Reading a nanobody interface on a DksA/TraR zinc finger protein

A surface that mixes carboxylates with hydrocarbon poses a chemical problem: a binder must cover the nonpolar side chains without stripping water from acids that it cannot then pair. The target here, a DksA/TraR C4-type zinc finger domain-containing protein from Cryobacterium, presents such a surface, mostly on helices. All structures and outcomes described are predictions of a model, and none has been checked by experiment.

The target sequence is: MPSNPLTPDELHAFDLLLTEHRTEITDKIQGLADTFAGVQGARSDGSTDGAHDAEASSLRTEWSRMSKFQGEFATELDAIDRALARVADGSYGFCSRGGERIGQERLEYRPASELCIDCARQLESSRRR

The starting nanobody is: QVQLQESGGGLVQAGGSLRVSCAASGRNFPALYAAWFRQAPGKEREFLAAMGLLGTTKYGDSVRGRFTISRDYAKNSVDLQLDGLRPEDTAVYYCAASFYYRGVPDPEGYDYWGQGTQVTVSS

Residues are numbered sequentially along each chain, not by an antibody scheme. At the outset, the binder's CDR2 rests Leu53 and Leu54 on a patch that includes target Leu6, Ala13, Phe14 and Leu17, and hydrogen-bonds to target Gln104 and Glu108. CDR1 lies by target Leu16 and Glu20, while CDR3 reaches target His21, Glu24 and Tyr109. Every edit is to the binder, and each variant is compared with the template, the best design up to that point.

The variant p.Ala31Gly/p.Phe99His is more likely to bind than the starting design, by the model. In CDR1, Ala31 packed against target Leu16 and Leu17, whereas glycine only grazes them and Ala13. In CDR3, Phe99 lay against target Glu20, His21 and Glu24; histidine keeps the Glu20 contact and makes a backbone hydrogen bond to His21. Binder Tyr33 and Tyr100 gain hydrogen bonds to target Glu108 and Glu24 respectively, and framework Tyr73 reaches target Asp9, although Arg27 and Tyr100 each give up some packing. Smaller residues may let the loops settle closer, but neither edit can be credited alone. Both enter the template.

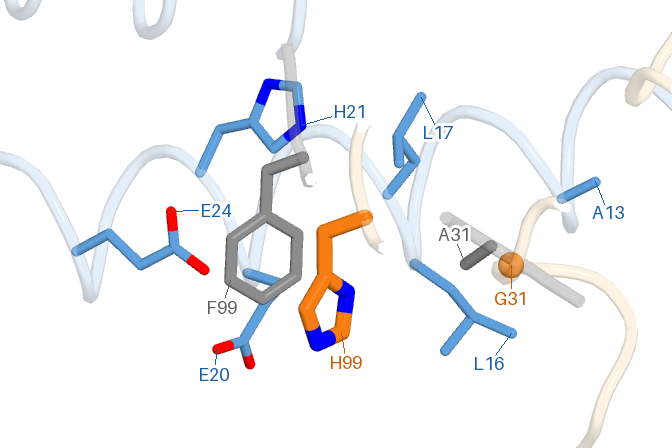
The edits p.Ala31Gly/p.Phe99His near target Leu16, Leu17, Glu20, His21 and Glu24, with old side chains in gray, new ones in orange and target residues in blue. Dashes in these pictures mark polar contacts in a single prediction; the text counts only contacts that most of the models share.

With p.Thr57Ala/p.Tyr101Phe, the predicted likelihood of binding rises. Position 57 in CDR2 has no lasting contact as either residue, and the ring at 101 in CDR3 lies against target Glu108 and Tyr109 with or without its hydroxyl. The differences appear elsewhere: binder Thr56 now packs against target Glu105 and Glu108, and Tyr73 against target Ala13, while Tyr33 loses its new hydrogen bond. The benefit may therefore come from a small shift in seating. Both edits are carried forward.

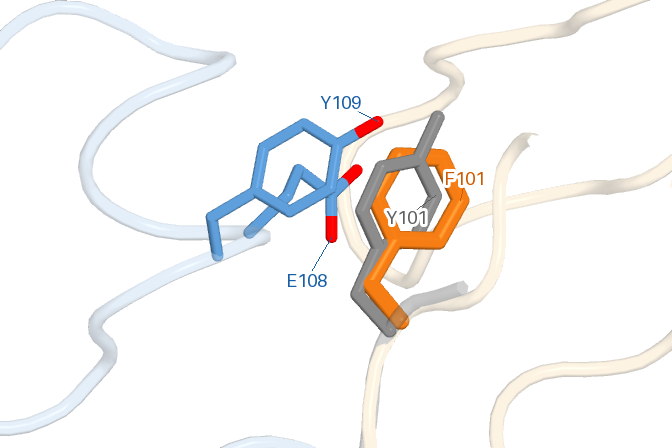
The edit p.Tyr101Phe beside target Glu108 and Tyr109.

For p.Asp106Asn/p.Tyr110Leu, the model finds binding about as likely as before. Neither CDR3 position holds a contact with the target before or after, which probably explains why removing a charge and an aromatic ring matters so little. The template is unchanged.

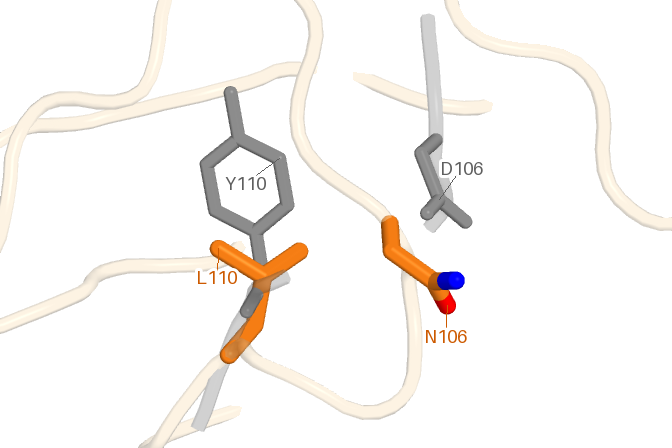
The edits p.Asp106Asn/p.Tyr110Leu, with no target residue near enough to be drawn.

Two reversions, p.Gly31Ala/p.Ala57Thr, make the nanobody less likely to bind in the model. The restored methyl at 31 packs against target Leu16 and Leu17 again, and Thr57 remains out of contact, but binder Leu53 and Tyr73 both lose their packing on target Ala13. One reading is that the methyl props the binder away from this helix, though the threonine may contribute. The variant is set aside.

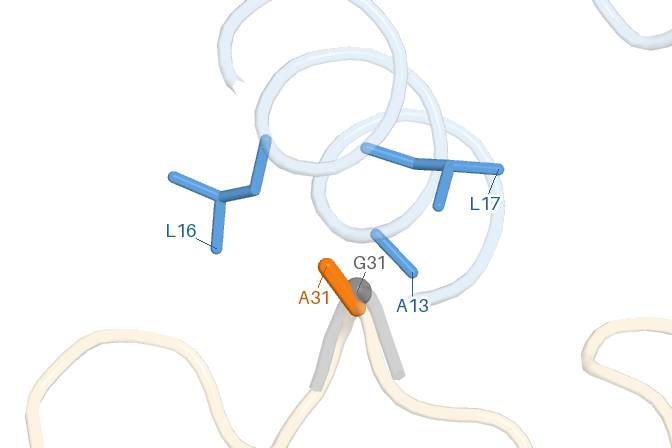
The edit p.Gly31Ala facing target Ala13, Leu16 and Leu17.

The CDR2 pair p.Leu54Phe/p.Thr56Ile is predicted to be far less likely to bind. In the template, Leu54 sits among target Leu6, Glu10, Phe14, Gln104, Leu107 and Glu108, its backbone bonded to Gln104 and Glu108, and Thr56 hydrogen-bonds to the same two residues. The model cannot place the variant reliably, so its contacts are unknown. A rigid ring may not fit the space that leucine fills, and isoleucine has no hydroxyl to offer these polar partners. Neither edit is kept.

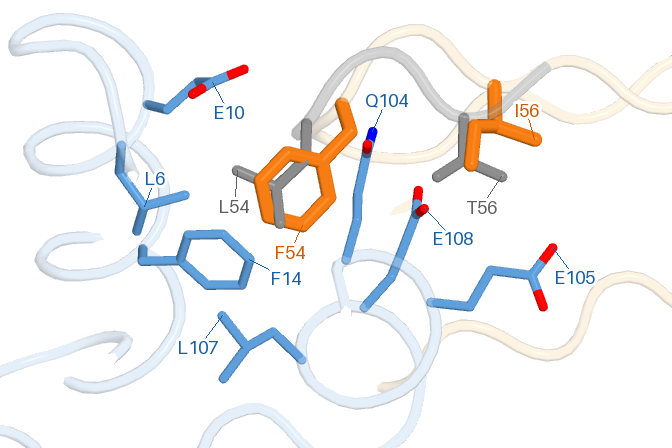
The edits p.Leu54Phe/p.Thr56Ile among target Leu6, Phe14, Gln104, Glu105, Leu107 and Glu108.

Binding becomes less likely, by the model, with p.Gly31Ala/p.Lys58Tyr. Alanine again packs against target Leu16 and Leu17, and again binder Tyr73 leaves target Ala13. In CDR2, the salt bridge from Lys58 to target Glu105 gives way to a neutral hydrogen bond from tyrosine, and neighbouring Thr56 loses its packing on Glu105 and a hydrogen bond to Glu108. A cation plausibly suits this acidic edge better, but the alanine could account for the decline. The template stays.

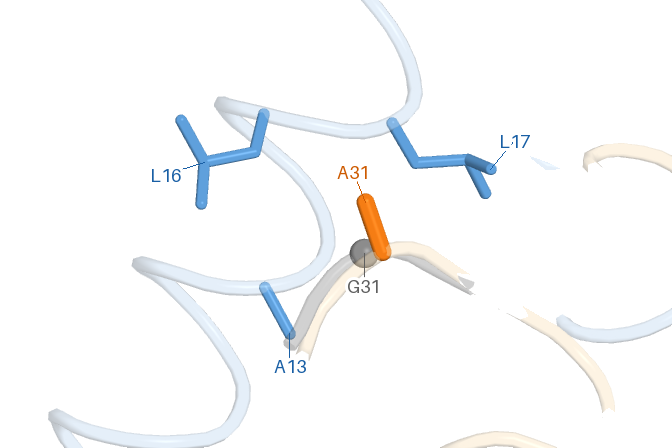
The edit p.Gly31Ala next to target Ala13, Leu16 and Leu17.

The model also judges p.His99Arg/p.Phe101Tyr less likely to bind. Arg99 retains the contacts of histidine and adds salt bridges to target Glu20 and Glu24, while Tyr101 packs as phenylalanine did. Binder Tyr33 and Gly103 gain hydrogen bonds too. Across the interface, however, Leu54 and Thr56 both lose their bonds to target Gln104, and Thr56 comes off Glu105. Exposed salt bridges often yield little once desolvation is paid for, and here they may not offset a loosened CDR2. The edits are dropped.

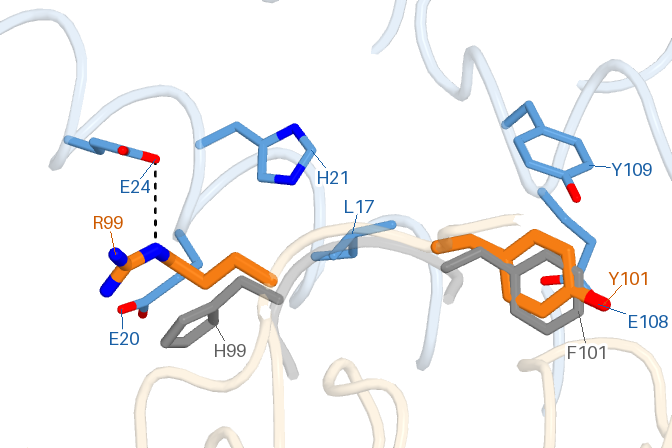
The edits p.His99Arg/p.Phe101Tyr with target Glu20, His21, Glu24, Glu108 and Tyr109.

Introducing p.Gly55Arg/p.Phe101Lys lowers the modelled likelihood of binding sharply. Gly55 only brushed target Gln104 and Glu108, but it lies within the hydrogen-bonded stretch of CDR2, where an arginine may lack room or disturb the turn. Lysine at 101 removes the ring that lay on target Glu108 and Tyr109. No dependable binding geometry emerges to distinguish these explanations, and the variant is discarded.

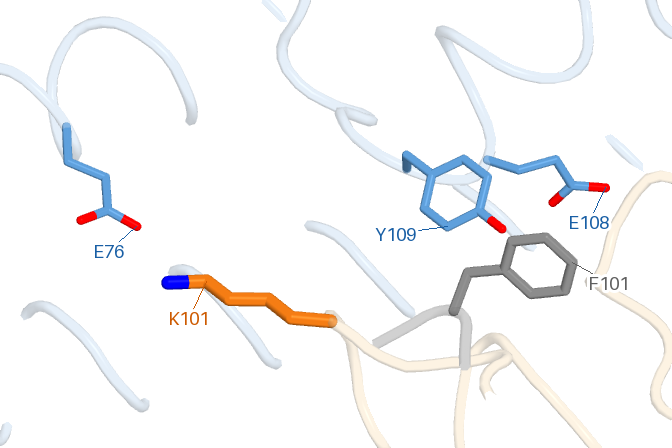
The edit p.Phe101Lys, with the variant laid onto the template's pose, near target Glu76, Glu108 and Tyr109.

The variant p.Gly52Pro/p.Phe101Ser is much less likely to bind, according to the model. Gly52 has only a glancing contact with target Glu108, yet it directly precedes the two CDR2 leucines, and proline would restrict the backbone that presents them. Serine is probably too small to replace the ring against target Tyr109. Either could explain why the model finds no convincing placement, and the template is retained.

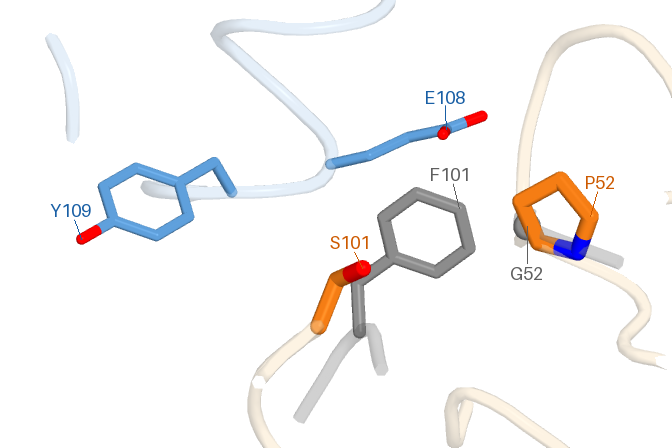
The edits p.Gly52Pro/p.Phe101Ser by target Glu108 and Tyr109.

With p.Thr56Lys/p.Tyr100Arg, the predicted chance of binding falls. Lys56 makes no lasting contact where threonine bonded to target Gln104 and Glu108; the bond from binder Leu54 to Gln104 and the salt bridge from Lys58 also disappear. In CDR3, Tyr100 packed on target His21 and hydrogen-bonded to Glu24. Arginine engages both, the latter through a salt bridge, but approaches the like charge of target Lys28. Nearby acids thus seem insufficient reason to add cations, and these are not adopted.

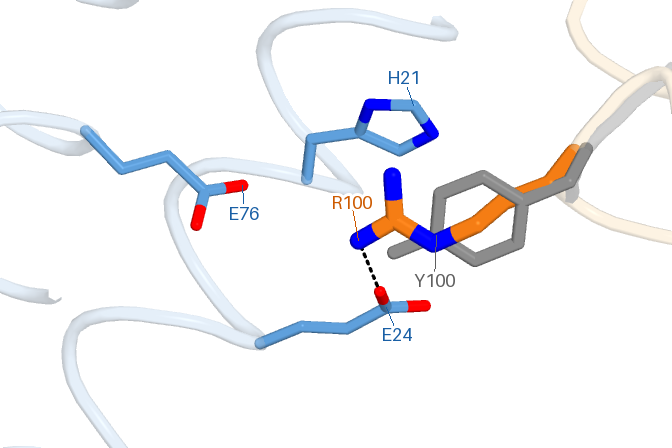
The edit p.Tyr100Arg near target His21, Glu24 and Glu76.

A large drop in the computed likelihood of binding follows p.His99Phe/p.Pro105Glu. His99 touched target Glu20 and His21, binder Pro105 had no persistent contact, and the variant's position on the target is uncertain. Since phenylalanine occupied 99 in the starting design, suspicion falls on the glutamate, which may relax CDR3 and adds negative charge against an acidic partner. The template stands.

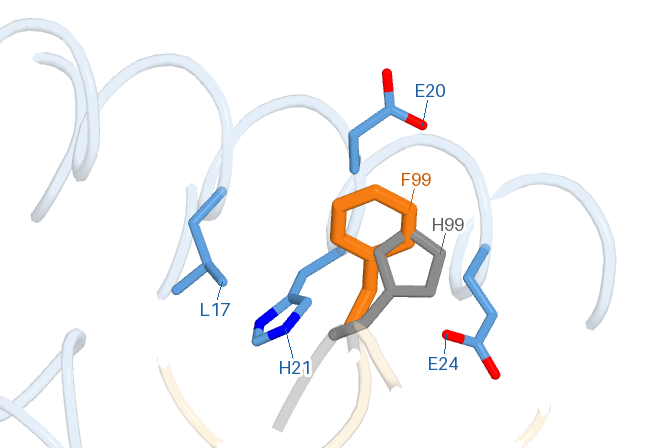
The edit p.His99Phe beside target Leu17, Glu20, His21 and Glu24.

In CDR1, p.Arg27Ile/p.Asn28Thr leaves the design far less likely to bind, by the model. Both original residues only skim target Leu16 in the template, and the variant yields no trustworthy complex, so the contacts do not explain the size of the loss. Two beta-branched residues might reshape the loop, and a positive charge near target Glu20 is removed. Neither edit is carried forward.

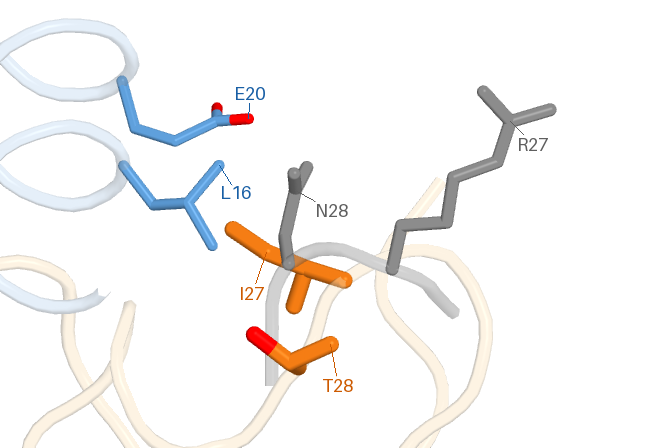
The edits p.Arg27Ile/p.Asn28Thr near target Leu16 and Glu20.

The model rates p.Leu53Phe/p.Tyr100Ser as much less likely to bind. Leu53 fitted against target Ala13, Phe14 and Leu17 with its backbone bonded to Glu108, an arrangement that a larger ring could upset. Serine at 100 is unlikely to cover target His21 or reach Glu24 as tyrosine did. With no credible bound structure, the blame cannot be divided, and both edits are set aside.

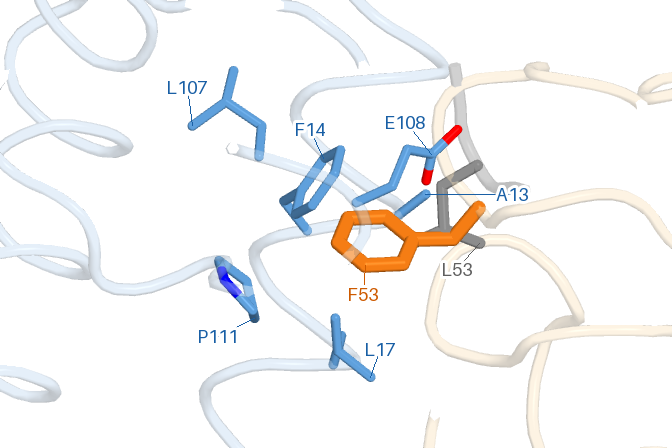
The edit p.Leu53Phe, with the variant superposed on the template's pose, among target Ala13, Phe14, Leu17, Leu107 and Glu108.

The pair p.Gly31Arg/p.Gly103Glu reduces the predicted likelihood of binding. Where the glycines made only light contact, Arg31 packs against target Leu16 and Glu103, in CDR3, against target Tyr109. Meanwhile binder Pro30, Tyr33 and Tyr73 lose their packing on target Leu16, Glu108 and Asp9 respectively. As with alanine, a side chain at 31 may gain local contact at the expense of its neighbours, although the added acid could also be responsible. Both glycines remain.

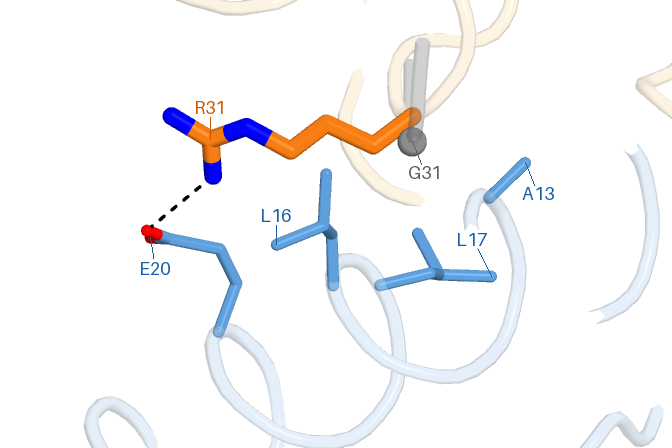
The edit p.Gly31Arg facing target Ala13, Leu16, Leu17 and Glu20.

The variant p.Phe29Ser/p.His99Phe is more likely to bind, by the model. Position 29 in CDR1 has no lasting target contact in either form, and Phe99 reproduces the packing of histidine on target Glu20 and its backbone bond to His21. The gains lie beside 29: binder Arg27 forms a salt bridge with Glu20, and Asn28 hydrogen-bonds to Glu20 and packs on target Leu16, while Tyr73 loses target Ala13. Serine may free CDR1 to approach the helix, though its effect is not isolated. The result also strengthens the suspicion that p.Pro105Glu caused the earlier decline with Phe99. This variant becomes the template.

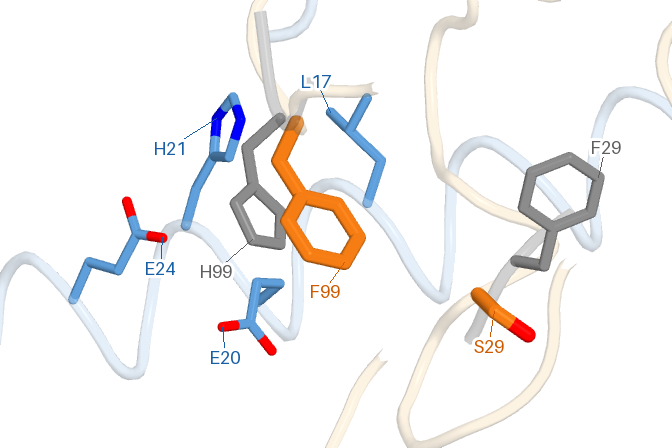
The edits p.Phe29Ser/p.His99Phe, with target Leu17, Glu20, His21 and Glu24.

That template is the best design overall, with a confidently modelled interface, and is predicted to be far more likely to bind than the start. Its net edits are p.Phe29Ser/p.Ala31Gly/p.Thr57Ala/p.Tyr101Phe, position 99 having returned to phenylalanine.

Its sequence is: QVQLQESGGGLVQAGGSLRVSCAASGRNSPGLYAAWFRQAPGKEREFLAAMGLLGTAKYGDSVRGRFTISRDYAKNSVDLQLDGLRPEDTAVYYCAASFYFRGVPDPEGYDYWGQGTQVTVSS

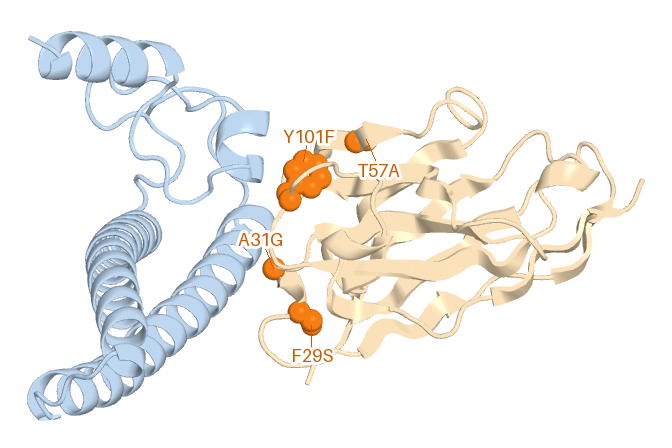
The whole final complex, with the target in pale blue, the binder in pale orange and the side chains that differ from the start as orange spheres.

For this target, the predictions favor a CDR2 with leucines at 53 and 54 on the patch around target Phe14, flanked by glycines at 52 and 55. They favor a small hydroxyl at binder 56 for target Gln104 and Glu108, and a cation at 58 for target Glu105. In CDR1, the preferred design pairs Arg27 and Asn28 with target Glu20, keeps 29 small and 31 as glycine, and sets Tyr33 against target Leu17 and Glu108. In CDR3, it places rings at 99, 100 and 101: phenylalanine or histidine by target Glu20, tyrosine by His21 and Glu24, and phenylalanine by Tyr109. Because edits came in pairs, each preference is an inference. The predictions weigh against enlarging the CDR2 leucines, replacing the CDR3 rings with small or charged residues, adding acids to CDR3 or losing its Pro105, and accepting new salt bridges at the cost of the hydrogen bonds that hold CDR2 in place.